Nanobody mutations against a Paenibacillus SpoVT-AbrB domain-containing protein

The target was a SpoVT-AbrB domain-containing protein from Paenibacillus.

Target sequence: MQKKKYIRSLDEIGRFVLPKQLRKELHLGEKQMLEVFSDGERIIIEKYDNLEPCLVTGESTKANHTFAFGNGTVTLSPEGLEKLIEELSEYKKSHSDD

Starting nanobody, numbered sequentially along the chain: QVQLQESGGGLVQPGGSLRLSCAASGFTVGYSLMYWVRQAPEKGLEWVSTILPPGGTTYYKDSVKGRFTVSRDNAKNTLYLQMNSLKPEDAAQYYCAALVFTRSIAGIYRGQGTQVTVSS

Co-folded model of the target and the binder:
Amino acid sequence: MQKKKYIRSLDEIGRFVLPKQLRKELHLGEKQMLEVFSDGERIIIEKYDNLEPCLVTGESTKANHTFAFGNGTVTLSPEGLEKLIEELSEYKKSHSDD
Amino acid sequence: QVQLQESGGGLVQPGGSLRLSCAASGFTVGYSLMYWVRQAPEKGLEWVSTILPPGGTTYYKDSVKGRFTVSRDNAKNTLYLQMNSLKPEDAAQYYCAALVFTRSIAGIYRGQGTQVTVSS
Repeated sequence: MQKKKYIRSLDEIGRFVLPKQLRKELHLGEKQMLEVFSDGERIIIEKYDNLEPCLVTGESTKANHTFAFGNGTVTLSPEGLEKLIEELSEYKKSHSDD
Repeated sequence: QVQLQESGGGLVQPGGSLRLSCAASGFTVGYSLMYWVRQAPEKGLEWVSTILPPGGTTYYKDSVKGRFTVSRDNAKNTLYLQMNSLKPEDAAQYYCAALVFTRSIAGIYRGQGTQVTVSS
């Protein structure tokens, strides 16, 4: 496939439109996260599919859930959530009333 | 006030060992989920190991299993990471972190880190 070129200008705050044809070719939908970095005199834009690892087990799968917690977030896999609940349940038994 | 202070980093040859320490104050290590993360120049923040309260059960990133051991000393309120058979890919800034939940504090806290450098 021949390499297509697109010419765009930055606006006063550094925005430009990612060409519609590129978005279709790469299946970039609304709200798709993108990683942006420099490489020499080039700017590289890639899909950002960062699957946060489970805080307990380290698993990085789409089954992970992210929860708000205090000043941040906690990401847990189904297994990690089960293990954490099990440990906290044992702790609660050990420190329950007389 | 919650504080975490890492120490024990340094320069080591491949195959060498280091023991990282994390002194905690403002909360009890034994009642908190404690973990280690690291950051290398070419990578973002990477989870390394977790130890669960109260016991606990430990988990490791696959690439460090059998080489790293997370532990704690409740009397000293300190978390440890024993790192053996170190490899160049282990070189990173290592951060001690905690998920703290007490009557007055709920949050995720991380220290300023300690540098581990592995060079031949």

Every structure and binding outcome here was computed, with no measured affinity behind any of it.

The first candidate carried p.Gly107Pro in CDR3. The starting nanobody, which served as the parent, could not be placed reliably on the target, so its Gly107 had no contacts to assign. Predicted binding was reduced, and the mutation was dropped. The placement remained uncertain with proline. Glycine allows backbone shapes that proline forbids, so the loop may have lost a useful conformation.

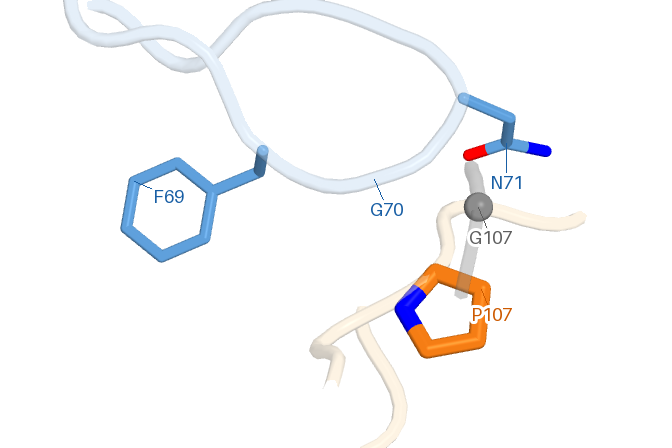
The p.Gly107Pro site, with the old residue in gray, the new one in orange and target Phe69, Gly70 and Asn71 in blue. Dashes in these pictures mark polar contacts in a single prediction; some don't hold up in repeat predictions, and the text doesn't count them.

Next came p.Thr50Phe in CDR2, where the threonine's partners were likewise unknown. This candidate scored below the parent and was set aside. It also lacked a dependable pose. A phenyl ring may have been too bulky for a spot held by a small polar residue, but there were no contacts to check that against.

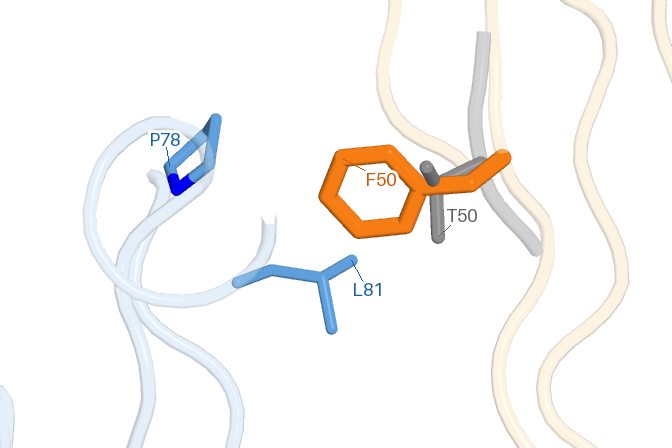
The p.Thr50Phe site, with the old binder laid onto the new pose and target Pro78 and Leu81 drawn.

The mutation p.Thr57Leu replaced another CDR2 threonine with no assignable contacts. Predicted binding was essentially unchanged, and the parent stayed. The complex was still poorly defined, so extra hydrophobic surface here was apparently not enough to settle it.

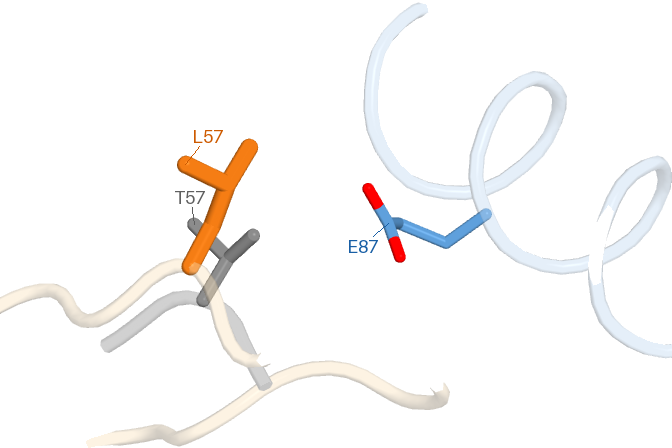
Close-up of p.Thr57Leu with target Glu87.

In CDR3, p.Thr102Asp put a negative charge in place of a threonine whose position against the target was also unresolved. It came out ahead in the prediction and became the parent. The nanobody now had a credible pose, yet its Asp102 made no consistent contact with the target. The benefit may have been indirect, through the shape of the loop or its overall charge.

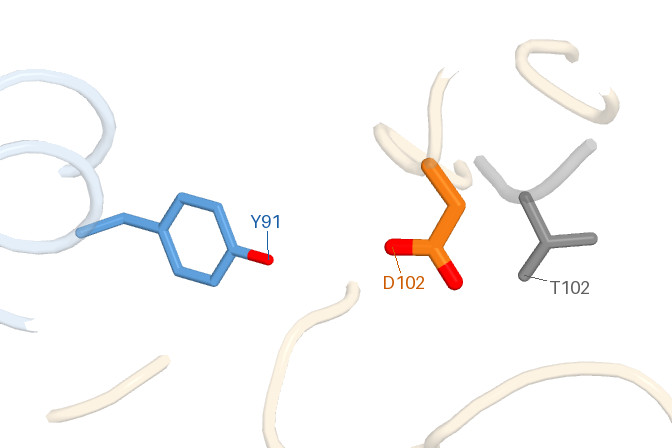
Close-up of p.Thr102Asp with target Tyr91.

On that background, p.Leu52Tyr changed a CDR2 leucine that rested against target Val56 and Glu87. Predicted binding was reduced, so leucine was retained. With tyrosine, the nanobody could no longer be positioned with confidence. The longer, rigid ring probably fitted poorly in the space the leucine had occupied.

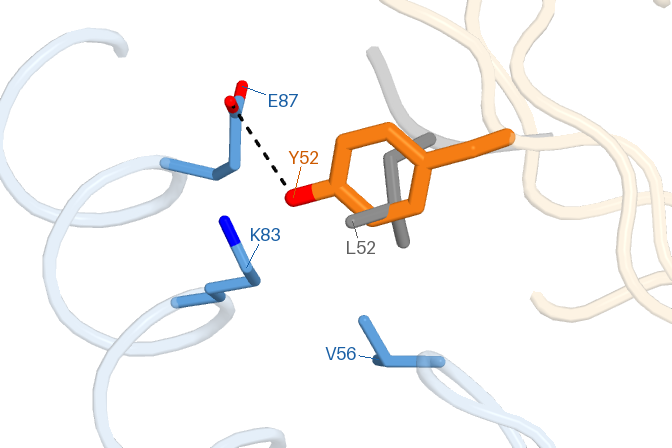
The p.Leu52Tyr site with target Val56, Lys83 and Glu87.

The next candidate, p.Leu99Met, altered a CDR3 residue lying on a hydrophobic patch formed by target Leu55, Phe69 and Val74. It scored above the parent and was carried forward along with Asp102. Methionine touched the same target residues. Elsewhere, binder Leu52 picked up target Lys83, while binder Ile108 lost its packing against target Gly72 and Thr73. A flexible, unbranched side chain may have followed the patch more comfortably while keeping it covered with nonpolar atoms.

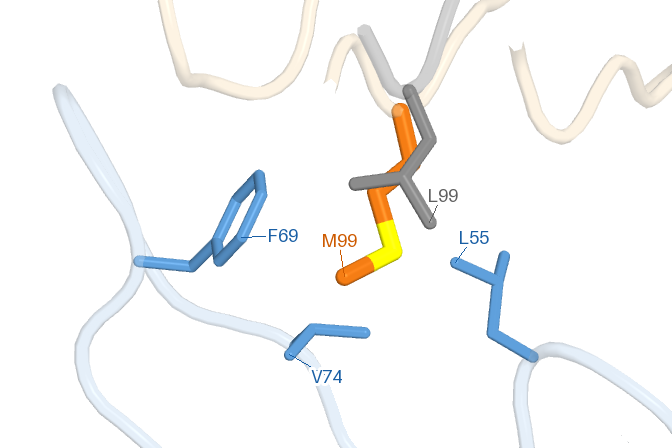
The p.Leu99Met site with target Leu55, Phe69 and Val74.

With p.Ala106Val, a CDR3 alanine that touched target Phe69 was enlarged. The candidate came out behind in the prediction and was not kept. Valine still met Phe69, and binder Ile108 now reached it too, but binder Phe101 lost contact with target Leu84. Valine branches right beside the backbone, which may have shifted the loop at the expense of that hydrophobic contact.

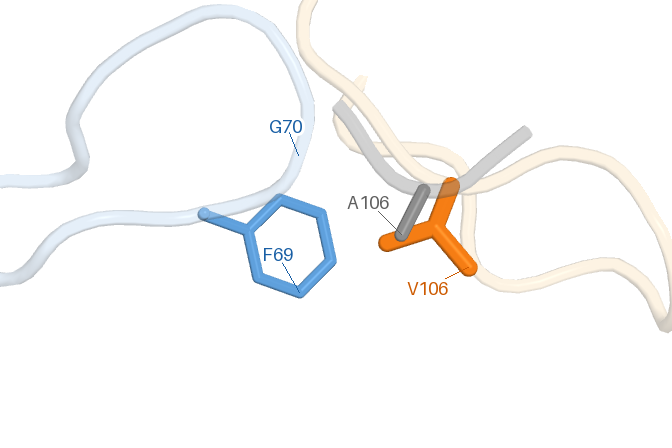
Close-up of p.Ala106Val with target Phe69 and Gly70.

The same alanine, against target Phe69, was then changed by p.Ala106Gln. Predicted binding was about the same as the parent's, and alanine stayed. Glutamine kept the Phe69 contact, binder Ile108 joined it there, and the backbone of binder Gly55 gained a hydrogen bond to target Glu87, all without net benefit. Since this longer residue was tolerated, valine's problem was more likely its branching than its size.

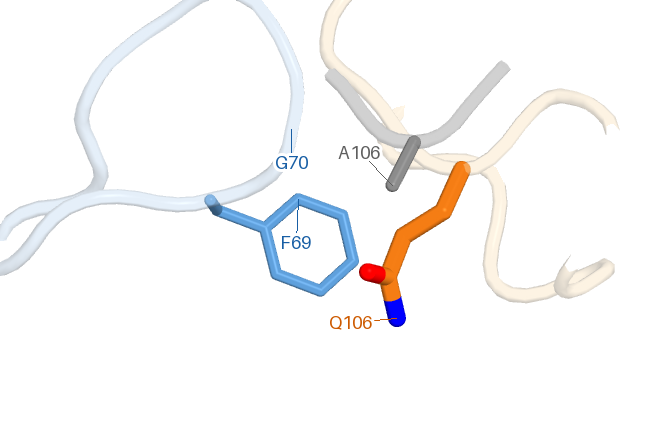
Close-up of p.Ala106Gln with target Phe69 and Gly70.

A charge reversal followed, p.Arg103Glu, at a CDR3 arginine with no persistent partner on the target. The candidate scored level with the parent and was not adopted. Glutamate found no regular partner either, which suggested that the charge at this position mattered little to the interface.

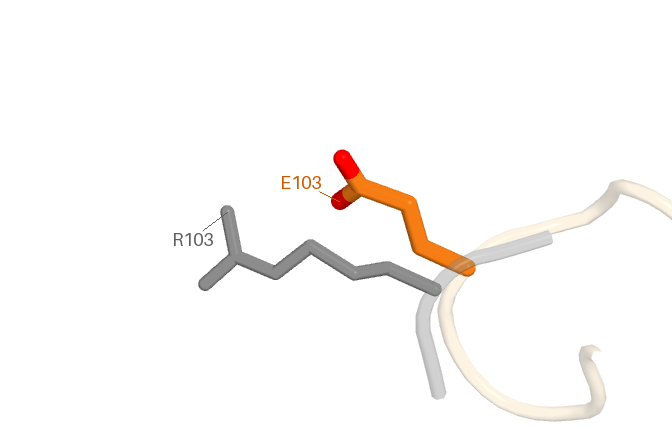
The p.Arg103Glu site, with no target residue near enough to be drawn.

Back in CDR2, p.Tyr59Glu replaced a tyrosine that lay against target Val56 and Thr57. It scored below the parent and was discarded. Glutamate still touched both residues and even formed a salt bridge with target Lys83. However, binder Thr50 lost its packing against target Val56, and binder Leu52 parted from Lys83. A charged group pays a price for shedding water, and the new ion pair probably could not make up for both that cost and the loss of the ring and neighboring contacts.

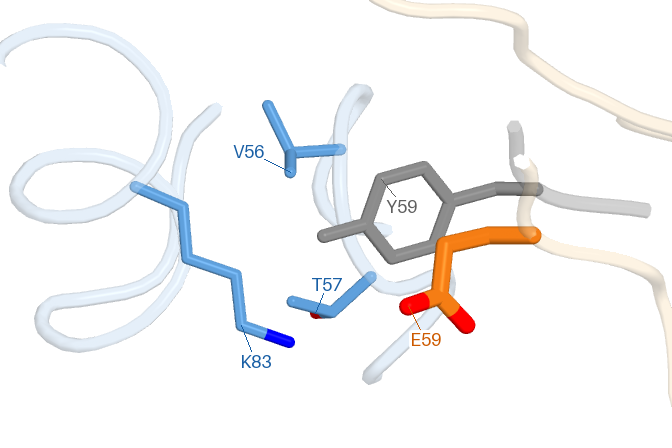
The p.Tyr59Glu site with target Val56, Thr57 and Lys83.

In CDR1, p.Tyr35Phe removed the hydroxyl from a tyrosine in contact with target Leu55. Predicted binding was sharply reduced, and the parent was kept. No trustworthy pose remained, so contacts could not explain the size of the drop. One possibility was that an aromatic ring at this site needed its polar tip to sit properly.

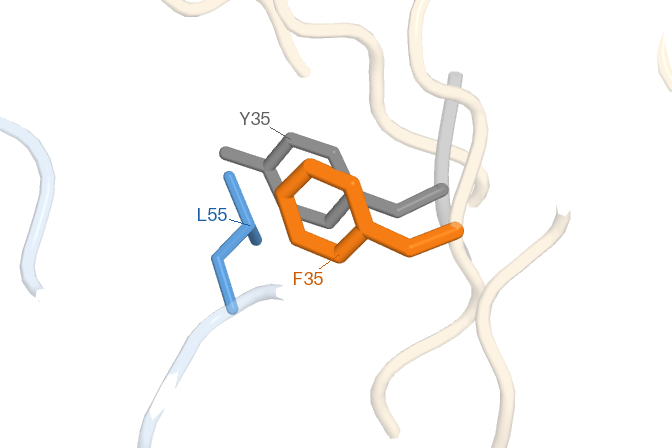
Close-up of p.Tyr35Phe with target Leu55.

The mutation p.Leu52His returned to the CDR2 leucine, which in the current parent touched target Val56, Lys83, Leu84 and Glu87. This one came out behind in the prediction, and leucine again stayed. Histidine lay against Val56 and Glu87 and made hydrogen bonds to Glu87 and the Val56 backbone, but it no longer reached Lys83 or Leu84. Binder Ile108 gained target Phe69, whereas binder Trp47 lost target Thr57, and binder Thr50 and Tyr59 both lost Val56. The hydrogen bonds seemed to be worth less than the packing they displaced. Together with the tyrosine result, this pointed to a preference for an aliphatic side chain over a polar ring.

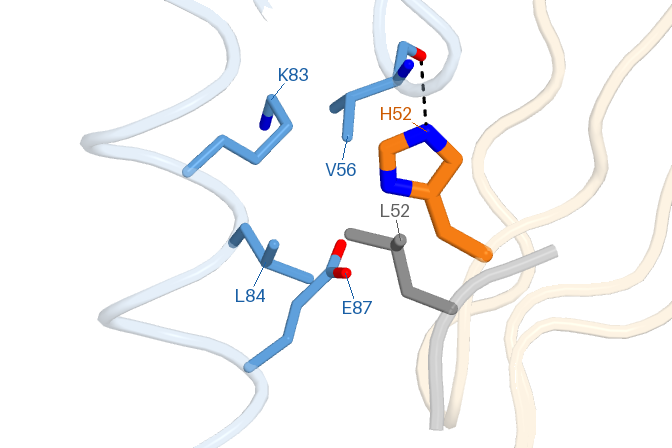
The p.Leu52His site with target Val56, Lys83, Leu84 and Glu87.

One position along, p.Pro53Ser replaced a proline that sat against Leu88 in a target helix. Predicted binding was effectively unchanged, so the parent stood. Serine only grazed target Glu87 and Leu88, but binder Pro54 now touched Glu87, and the backbone of binder Gly55 formed a hydrogen bond to it. Those gains may have offset the looser contact at the mutated position.

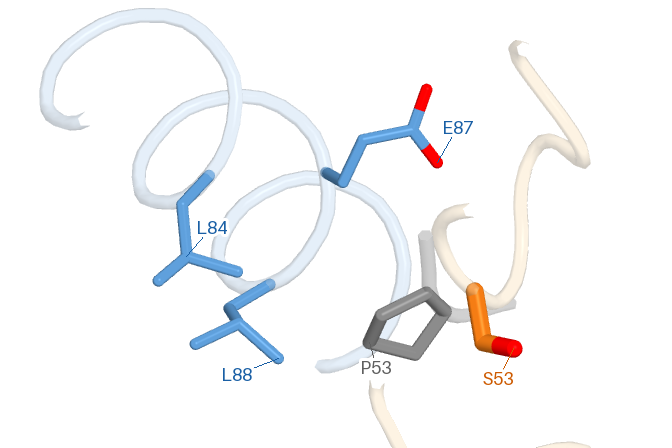
Close-up of p.Pro53Ser with target Leu84, Glu87 and Leu88.

Another candidate, p.Tyr35Leu, put an aliphatic residue in place of the CDR1 tyrosine beside target Leu55. It came out roughly even with the parent in the prediction and was not carried forward. Leucine preserved the contact with Leu55. Neither the hydroxyl nor the ring was therefore indispensable, despite the phenylalanine result. Leucine may have fitted in a way that a bare phenyl ring could not, although the contacts left the difference unexplained.

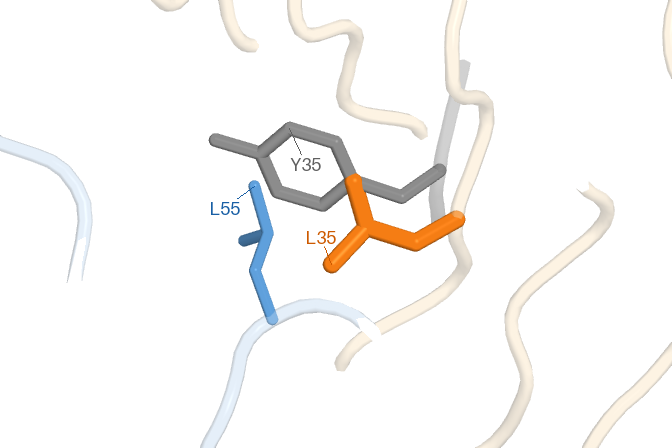
Close-up of p.Tyr35Leu with target Leu55.

With p.Pro53Tyr, the CDR2 proline against target Leu88 became a large aromatic residue. The candidate scored below the parent, and proline was retained. Tyrosine still met Leu88, and binder Pro54 and Gly55 gained the same contacts with target Glu87 as in the serine variant. This time, though, binder Phe101 lost target Leu84, as it had with p.Ala106Val. The bulky ring may have disturbed the way CDR3 met the helix.

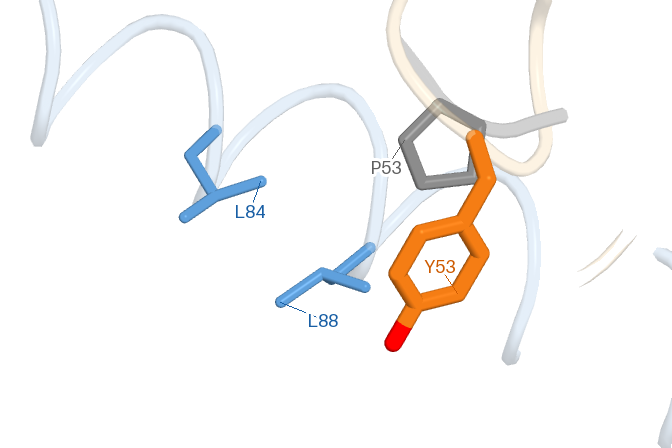
The p.Pro53Tyr site with target Leu84 and Leu88.

In CDR3, p.Ile108Trp changed an isoleucine whose side chain touched target Val74 and whose backbone formed a hydrogen bond with target Asn71. It came out far behind in the prediction and was dropped. The complex no longer had a reliable arrangement. Tryptophan was plausibly too large to sit beside Val74 while leaving the backbone close enough for its hydrogen bond.

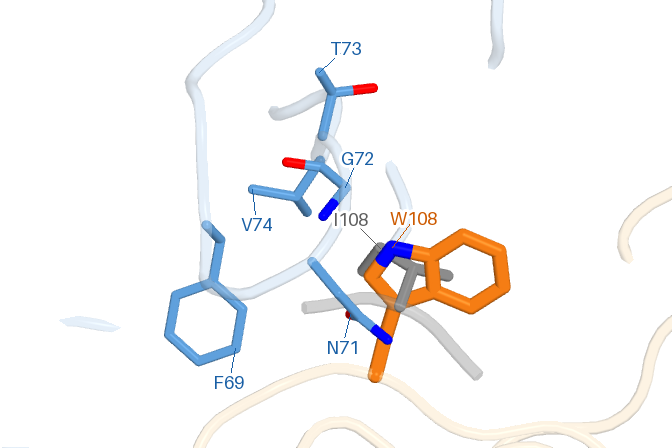
The p.Ile108Trp site with target Phe69, Asn71, Gly72, Thr73 and Val74.

The mutation p.Pro54Leu replaced a CDR2 proline whose only target partner was Tyr91. Predicted binding was greatly improved, and this candidate became the parent. Leucine lay against target Glu87, Glu90 and Tyr91, and its backbone made a hydrogen bond to Glu87. Binder Tyr31 also gained target Leu88, and binder Pro53 gained Glu87. Two effects probably combined: leucine reached farther along the helix, and removing proline freed a backbone NH that could donate a hydrogen bond.

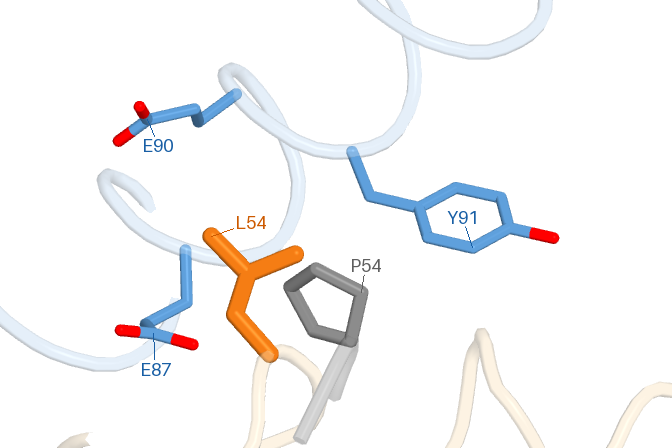
The p.Pro54Leu site with target Glu87, Glu90 and Tyr91.

The best design overall thus combined p.Pro54Leu, p.Leu99Met and p.Thr102Asp. It scored far above the starting nanobody in predicted binding, though its modelled interface was only moderately confident.

Final sequence: QVQLQESGGGLVQPGGSLRLSCAASGFTVGYSLMYWVRQAPEKGLEWVSTILPLGGTTYYKDSVKGRFTVSRDNAKNTLYLQMNSLKPEDAAQYYCAAMVFDRSIAGIYRGQGTQVTVSS

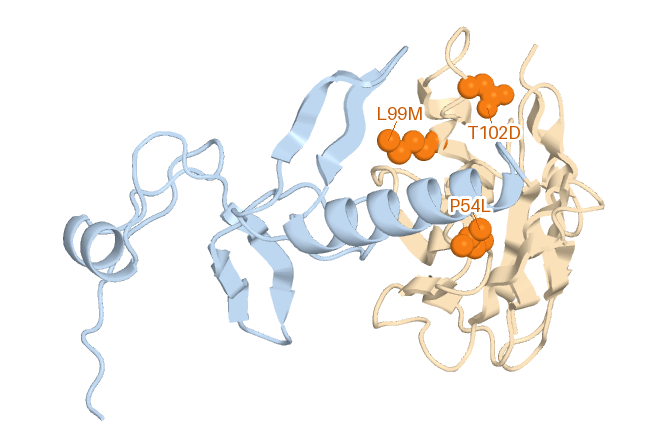
The whole final complex, with the target in pale blue, the binder in pale orange and the side chains that differ from the start as orange spheres.

Against this target, the predictions favored hydrophobic coverage of the surface formed by its Leu55, Phe69, Val74, Leu84 and Leu88. In the final model, binder Met99 and Phe101 covered much of it, helped by Leu33, Tyr35, Ala106 and Ile108, whose backbone also bonded to target Asn71. The preferred binder residues were a flexible methionine at 99, tyrosine or leucine at 35, alanine or glutamine at 106, and isoleucine at 108. Aspartate was favored over threonine at 102 despite having no lasting target contact.

Along the target helix from Lys83 to Lys92, the predictions favored leucines at binder positions 52 and 54, with a backbone hydrogen bond from 54 to target Glu87 and a compact residue at 53. Binder Tyr31 covered the far end of that stretch. The target loop from Leu55 to Gly58 was met by binder Trp47, Thr50 and Tyr59, with the small threonine bonding to the Leu55 backbone. Binder Tyr31, Leu33, Trp47 and Phe101 were never varied, so their roles rested on modelled contacts alone.

The predictions disfavored phenylalanine at binder positions 35 and 50, bulky or polar rings at 52, 53 and 108, valine at 106, proline at 107 and glutamate at 59, although the results at 50 and 107 came from a parent with an uncertain pose. More generally, they favored a new hydrogen bond or salt bridge only when the surrounding packing was preserved or extended.